The binder covers a mostly helical surface of a bacterial DNA mimic protein DMP19 C-terminal domain-containing protein. On this surface, acidic side chains mingle with aromatic rings, aliphatic patches and a few basic residues.

Target sequence: MEKMTNIIVSDLSFDSKDEYDIIRSNISFINLLLEEGADEELVYEDAFLSYYVDYYDSEYKNGDFSQYVYNSGWNTVINDMVAKGLAKIGATEHLAHFRKMVAVAESLPDEEMSTFLNSQYFGTNNLRDSLNDKGFYDIDEDIMLLNARWLRNHSNLRVLSIDEMFVEAERLLGKHIDRE

The starting design is a 76-residue helical minibinder: MFRNSEGASESDLFALDFIFRLALRVLGGEEFSKFNLSVSDPDFKELKKAVRRLFEGRIDNEEFKEVLQEYIRRKE

Backbone model:
Amino acid sequence: MEKMTNIIVSDLSFDSKDEYDIIRSNISFINLLLEEGADEELVYEDAFLSYYVDYYDSEYKNGDFSQYVYNSGWNTVINDMVAKGLAKIGATEHLAHFRKMVAVAESLPDEEMSTFLNSQYFGTNNLRDSLNDKGFYDIDEDIMLLNARWLRNHSNLRVLSIDEMFVEAERLLGKHIDRE
Amino acid sequence: MFRNSEGASESDLFALDFIFRLALRVLGGEEFSKFNLSVSDPDFKELKKAVRRLFEGRIDNEEFKEVLQEYIRRKE
Repeated sequence: MEKMTNIIVSDLSFDSKDEYDIIRSNISFINLLLEEGADEELVYEDAFLSYYVDYYDSEYKNGDFSQYVYNSGWNTVINDMVAKGLAKIGATEHLAHFRKMVAVAESLPDEEMSTFLNSQYFGTNNLRDSLNDKGFYDIDEDIMLLNARWLRNHSNLRVLSIDEMFVEAERLLGKHIDRE
Repeated sequence: MFRNSEGASESDLFALDFIFRLALRVLGGEEFSKFNLSVSDPDFKELKKAVRRLFEGRIDNEEFKEVLQEYIRRKE
């Protein structure tokens, strides 16, 4: 298997008037590789930065920081990718907010965090509520737009047709992908 | 969309998470609140195939939404 060295998106997504489509296309290509057996280490780091920035943004908008903590499993590698990605896209105020919330979560005893991660997310859950912070919505930076613009302006962006994306995935993996 | 998938492969967790992101985008609030999926669900593979068809441009967002709505109806 060969290491990916570009951010790869479809021409359909690049030409779309929906700003999210370029982010979605990058995620789809990464998930194609992983589904077909690629190691995560194959994936180009900057492509994964966009992936995890969108993960953080989506989780927070759905269930606040507590949902990000719960669903990510409180993973240091993911936290580092989110922080680096927020910095790279220029989401400086969101990065400061993220670091504040990471510090809050890190202040918790390991036992309390472990209990939270192994409990039911819904229902009565005081720790969940202590990990939420609506200050996110007061931040004037739009993570999705900054992420999409960063991809569009990335020096290692490759815009391919869908067919070409599958050819590239097969080249990286060294195997045929059945598209049926 | 919550961690309740014991023993799932890393790629399956990525795929599950992506399905939830797409569902949130196409279903909207009330409909999305009815959407629940795990890697052990018999329909998980079908939904992964629908996502790939969406990626390939073989179906559009409205068609993908219909797939999700049918899944929700089957689960009540």

Each design below makes substitutions in the running best, which at first is this starting sequence. All structures and outcomes are computed predictions, and none has been checked by experiment.

## Positions 18 and 54

What happens when F18R/L54S makes two hydrophobic residues, in binder helices 1 and 3, polar? The modelled interaction gets weaker. Binder F18 originally lies against target R24, I27 and S28, while binder L54 only grazes that R24. The variant cannot be placed reliably. An arginine facing the target's arginine may be repelled, but the effects of the two substitutions cannot be separated.

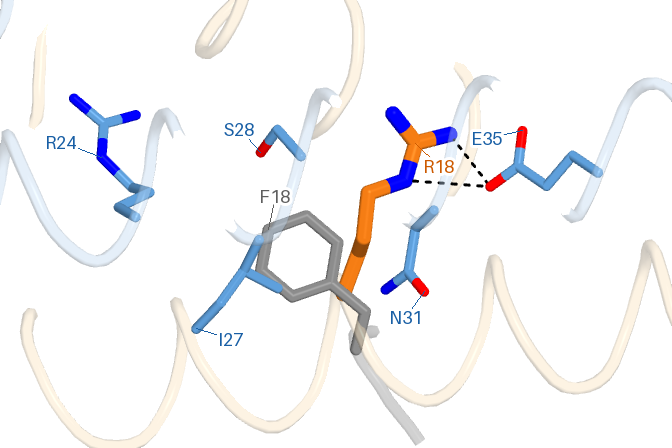
F18R is shown with the old side chain in gray, the new one in orange and target R24, I27, S28, N31 and E35 in blue. Each close-up shows one of several predicted models, with close polar atoms joined by dashes; the description keeps to bonds found in a majority of the models.

## Position 2

How does F2P, in the binder's N-terminal loop, fare? It makes the modelled interaction much stronger and becomes the running best. Proline rests on target Y70, Y121 and F122, just as phenylalanine does. Its neighbours change: binder M1 gains a backbone hydrogen bond to target Q67, and binder R3 a salt bridge to target E59. Farther along, binder S11 leaves target L34. Removing the bulky ring may let the loop settle more comfortably.

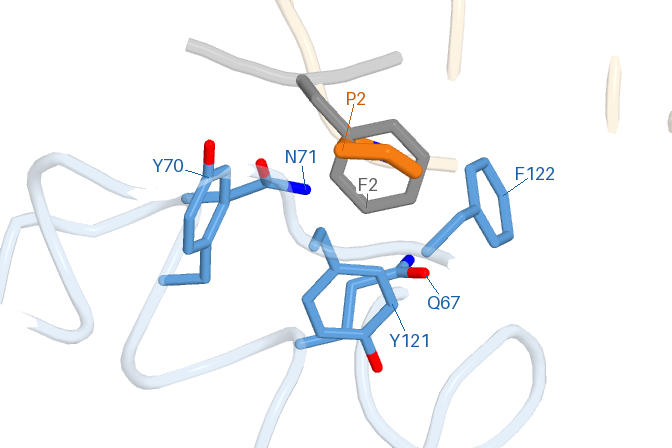
F2P appears beside target Q67, Y70, N71, Y121 and F122.

## Positions 25 and 61

What follows from R25P/N61G, in binder helices 1 and 4? The modelled interaction becomes much weaker. In the running best, binder R25 leans on target Y20, and binder N61 hydrogen-bonds to target R24. No dependable arrangement emerges for the variant. Proline and glycine both tend to destabilize helices, so either could be responsible.

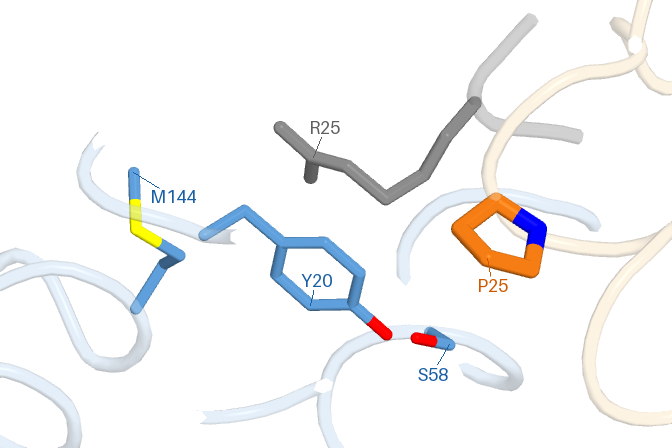
R25P is shown with target Y20, S58 and M144.

## Position 25 alone

And if the only substitution is R25V? Again the modelled interaction is much weaker. Valine still touches target Y20, but binder M1 loses its backbone hydrogen bonds to target N62, Q67 and N71. A short, β-branched side chain may suit both the helix and the tyrosine ring less well than arginine does.

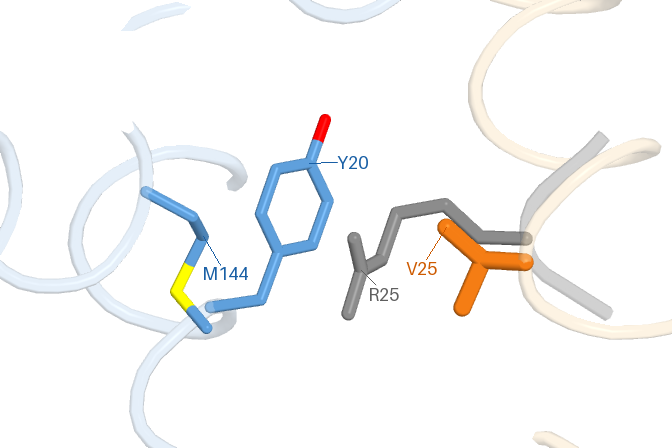
R25V is drawn with target Y20 and M144.

## Position 32

What does F32I, an exchange of hydrophobic side chains in binder helix 2, do? It greatly weakens the modelled interaction. Binder F32 sits against target N62, whereas the isoleucine design has no trustworthy placement. A flat ring may cover the asparagine, or support the binder's own fold, in a way that a branched chain cannot.

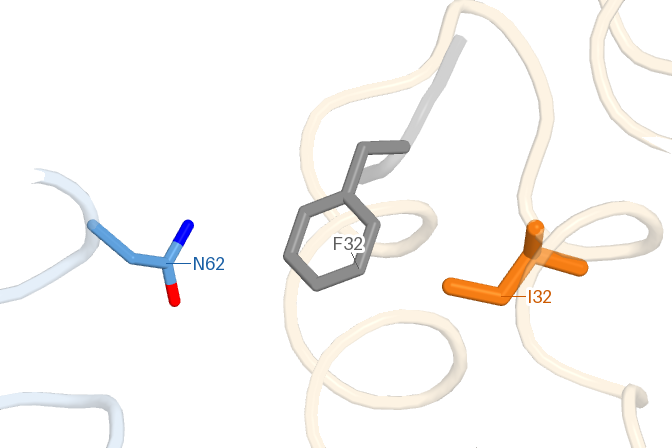
F32I is laid onto the earlier design's pose beside target N62.

## Position 54 alone

Does L54I, which merely moves a side-chain branch, make a difference? Yes, the modelled interaction gets weaker. In the running best, binder L54 presses against target R24, which isoleucine hardly reaches. A new salt bridge between binder R58 and target E180 does not make up the difference. Reach or shape probably matters at this position.

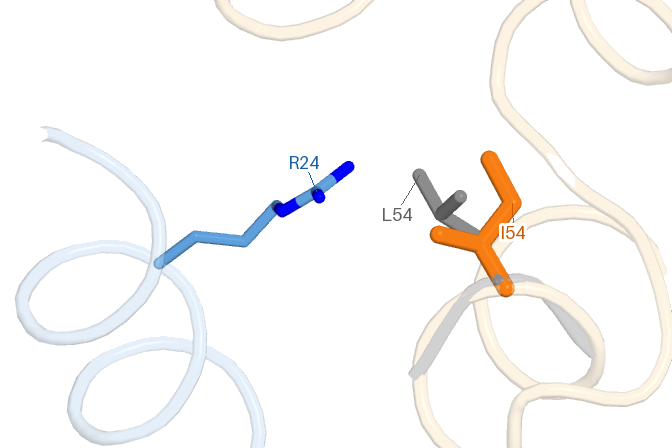
L54I is shown next to target R24.

## Position 55

How does binder helix 3 respond to F55M? The result is a weaker modelled interaction. Phenylalanine contacts target S28, M165 and F166, and methionine keeps only S28 and F166. The broad, rigid ring seems to fill this largely hydrophobic patch better than a flexible chain.

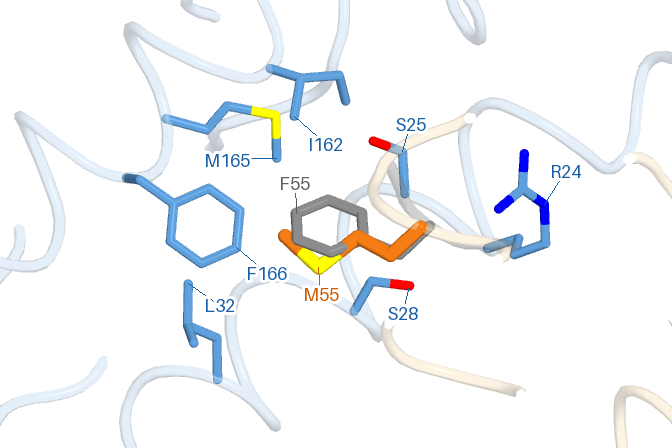
F55M appears among target residues including S28, I162, M165 and F166.

## Position 18 alone

What comes of placing a small amide in binder helix 1 with F18N? The modelled interaction weakens sharply. Asparagine hydrogen-bonds to target N31 but gives up the ring's contacts with target R24, I27 and S28. Binder R21 also loses packing against target D54 and S58. Although binder R25 gains salt bridges to target D54 and D57, the new polar contacts apparently cannot replace the surface that phenylalanine buries.

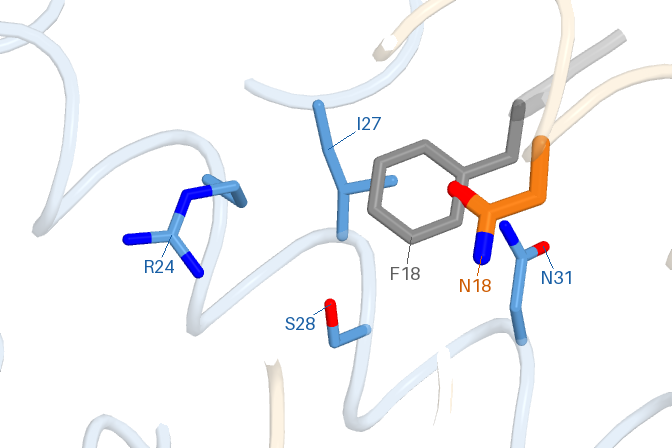
F18N is shown with target R24, I27, S28 and N31.

## Position 21

What if R21D reverses a charge in binder helix 1? A much weaker modelled interaction results. Binder R21 forms a salt bridge with target D54, hydrogen-bonds to target Y51, including its backbone, and lies along target Y55 and S58. The variant's position is uncertain. Aspartate is probably too short for these contacts, and it would bring a negative charge toward target D54.

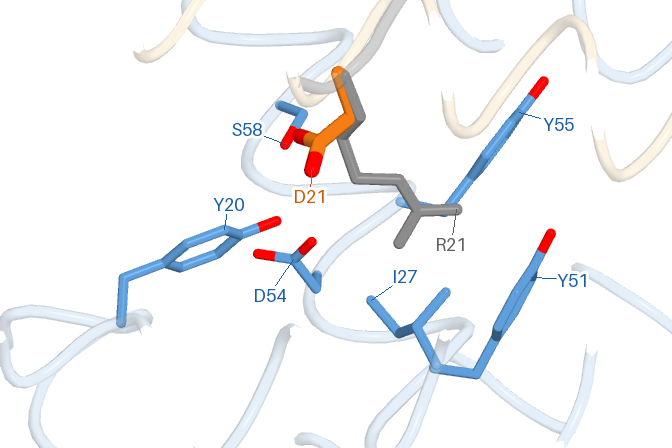
R21D is laid onto the earlier design's pose, with target residues including Y51, D54, Y55 and S58.

## Position 22

Does L22E, adding an acid one residue along, help or hurt? It leaves the modelled interaction much weaker. Glutamate keeps leucine's contact with target R24 and even adds a salt bridge to it, yet binder M1 loses its backbone hydrogen bonds to the target. Stripping water from a carboxylate may cost more here than the charge pair returns.

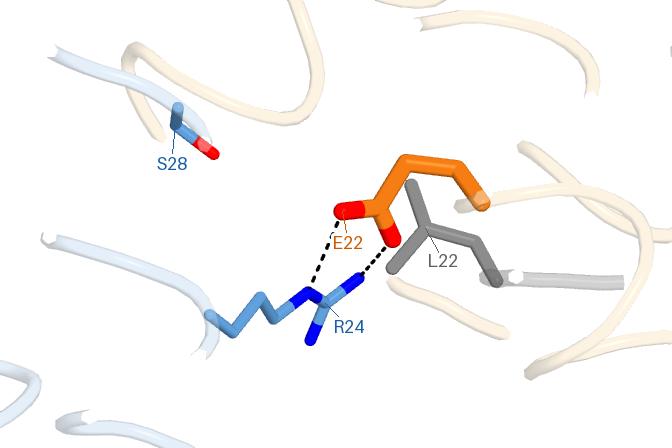
L22E is drawn beside target R24 and S28.

## Position 17

What is the effect of D17N, which removes a charge from binder helix 1 while keeping a similar shape? The modelled interaction gets weaker. Both side chains rest on target Y55, and binder S11 regains contact with target L34, so the contacts do not explain the decline.

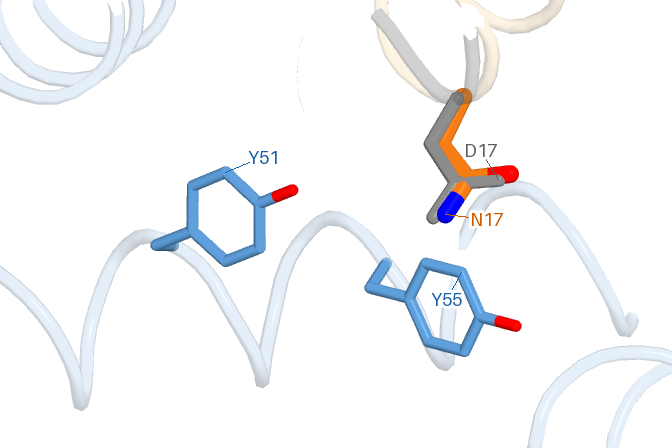
D17N is shown with target Y51 and Y55.

## Positions 1 and 2

How does a more polar binder N-terminus, M1Q/P2D, compare? The modelled interaction stays about the same, and the running best keeps M1 and P2. Glutamine only brushes target N71, without methionine's backbone hydrogen bonds, and aspartate makes no lasting contact where proline meets target Y70, Y121 and F122. These contacts therefore look dispensable, and the gain from F2P may owe more to losing phenylalanine than to adding proline.

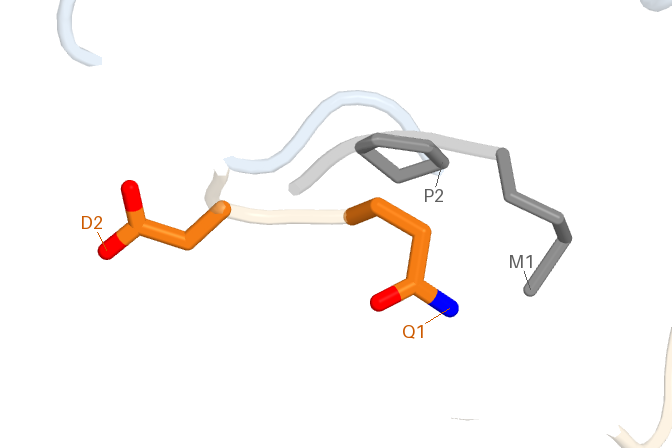
M1Q/P2D is shown with the old binder laid onto the new pose and no target residue near enough to draw.

## Position 17 again

What about a hydrophobic side chain, with D17L? This makes the modelled interaction much weaker. Leucine still meets target Y55, while the binder's N-terminal loop loses contacts with target N62, Q67 and Y121. Since asparagine also falls short, aspartate's charge and polarity may both matter, though the local contacts do not show why.

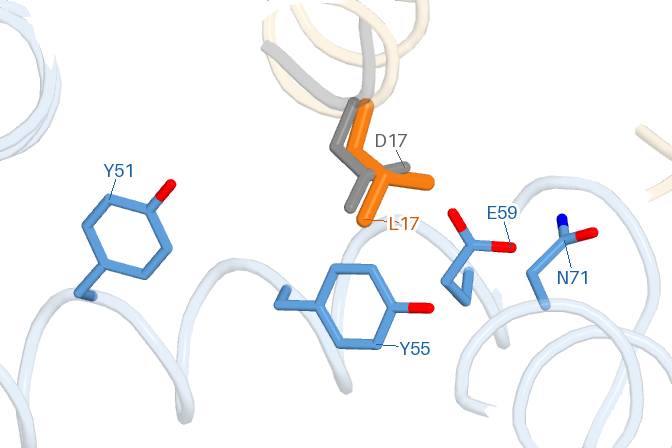
D17L appears with target Y51, Y55, E59 and N71.

## Position 21 again

Where does R21Y, trading a long cation for a polar ring, lead? To a much weaker modelled interaction. Tyrosine hydrogen-bonds to target Y20 and D54 and lies against target I27, D54 and Y55. Gone, however, are the salt bridge to target D54 and the hydrogen bonds to target Y51. Together with R21D, this suggests that the site favors arginine's charge and reach.

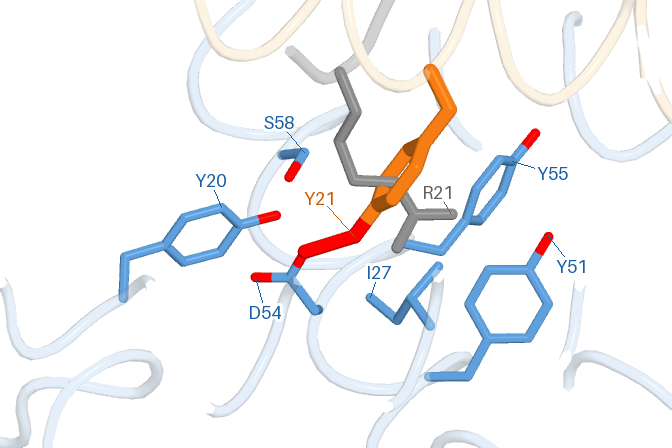
R21Y is shown among target Y20, I27, Y51, D54, Y55 and S58.

## Position 61 alone

What happens when N61K adds a positive charge to binder helix 4? The modelled interaction gets much stronger, and this design, which retains F2P, becomes the running best. Lysine trades asparagine's hydrogen bond to target R24 for salt bridges with target D18 and D21. Binder R25 also pairs with target D54 and D57, though it comes near the target's own K61. The new attractions appear to outweigh repulsion there and between the new lysine and target R24.

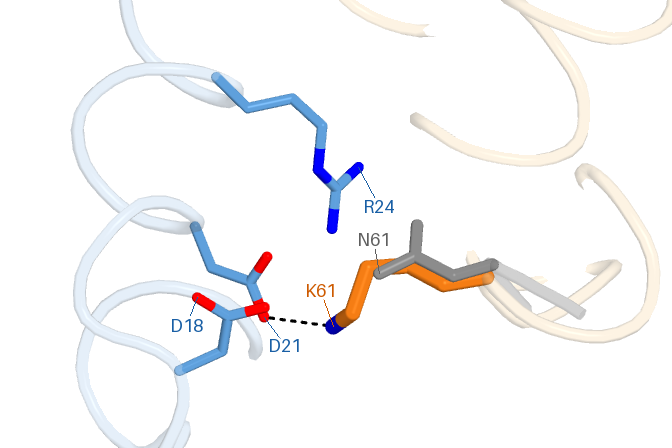
N61K is drawn with target D18, D21 and R24.

## Positions 14 and 25

How does F14R/R25H, toward opposite ends of binder helix 1, turn out? The modelled interaction grows stronger, and both substitutions join the running best. Binder R14 keeps contact with target L34 but drops phenylalanine's contacts with target E40, F48 and Y51. Binder H25 stays on target Y20, shedding both arginine's salt bridges and its like-charge encounter with target K61. Elsewhere, binder K61 settles against target D21, and binder R52 loses its salt bridge to target E35. With so much lost, the contacts do not readily explain the gain, and neither substitution can take the credit alone.

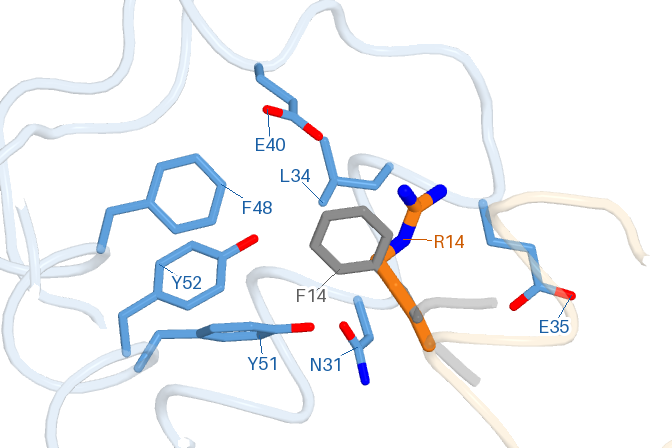
F14R is shown with target residues including L34, E35, E40, F48 and Y51.

## Position 54 again

What does L54Y, placing a ring in binder helix 3, bring? The modelled interaction is essentially unchanged, so the running best keeps leucine. Tyrosine preserves the packing against target R24 and adds hydrogen bonds to it, but binder K61 loses its salt bridge to target D21 and its packing against target D18 and D21. The gains and losses may simply cancel.

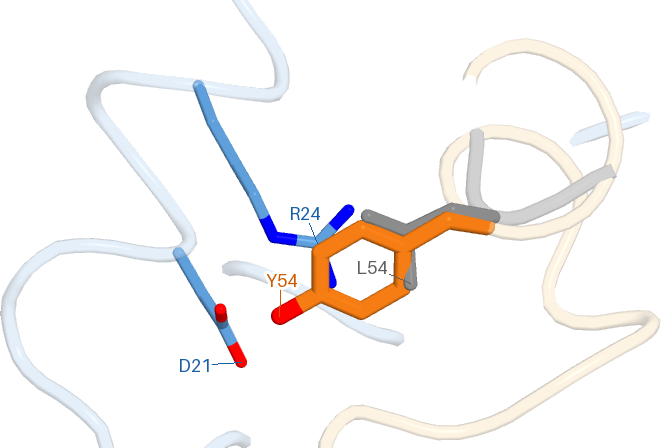
L54Y appears beside target D21 and R24.

## What this target favors

The best design overall carries F2P/F14R/R25H/N61K, and its modelled interaction is much stronger than that of the starting design.

Final sequence: MPRNSEGASESDLRALDFIFRLALHVLGGEEFSKFNLSVSDPDFKELKKAVRRLFEGRIDKEEFKEVLQEYIRRKE

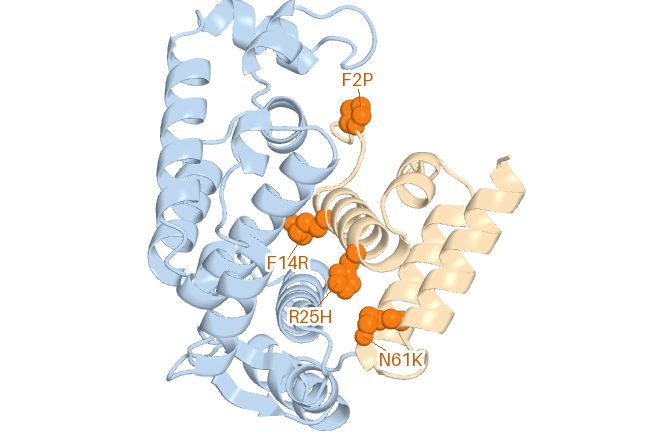
The whole final complex shows the target in pale blue and the binder in pale orange, with the side chains of F2P/F14R/R25H/N61K as orange spheres.

The predictions favor long, positive side chains aimed at particular acids: binder R21 at target D54, and binder K61 at target D18 and D21. They also favor phenylalanine at binder position 18, against target R24, I27 and S28; at 32, against target N62; and at 55, against target S28, M165 and F166. Beside target R24, leucine suits binder position 22, and either leucine or tyrosine suits 54. Binder position 17 does best with aspartate against target Y55.

Other binder positions allow more choice. Position 25 accepts arginine or histidine against target Y20, with histidine tested only alongside binder R14. The N-terminus does better with proline than phenylalanine at position 2, and it tolerates the polar pair Q1 and D2.

On the binder, the predictions argue against giving up the rings at 18, 32 and 55, replacing R21 or D17, introducing β-branched residues at 25 or 54, and putting an acid at 22. They also show that an added hydrogen bond or salt bridge does not by itself make the modelled interaction stronger, so each should be weighed against the packing and charge pairing it displaces.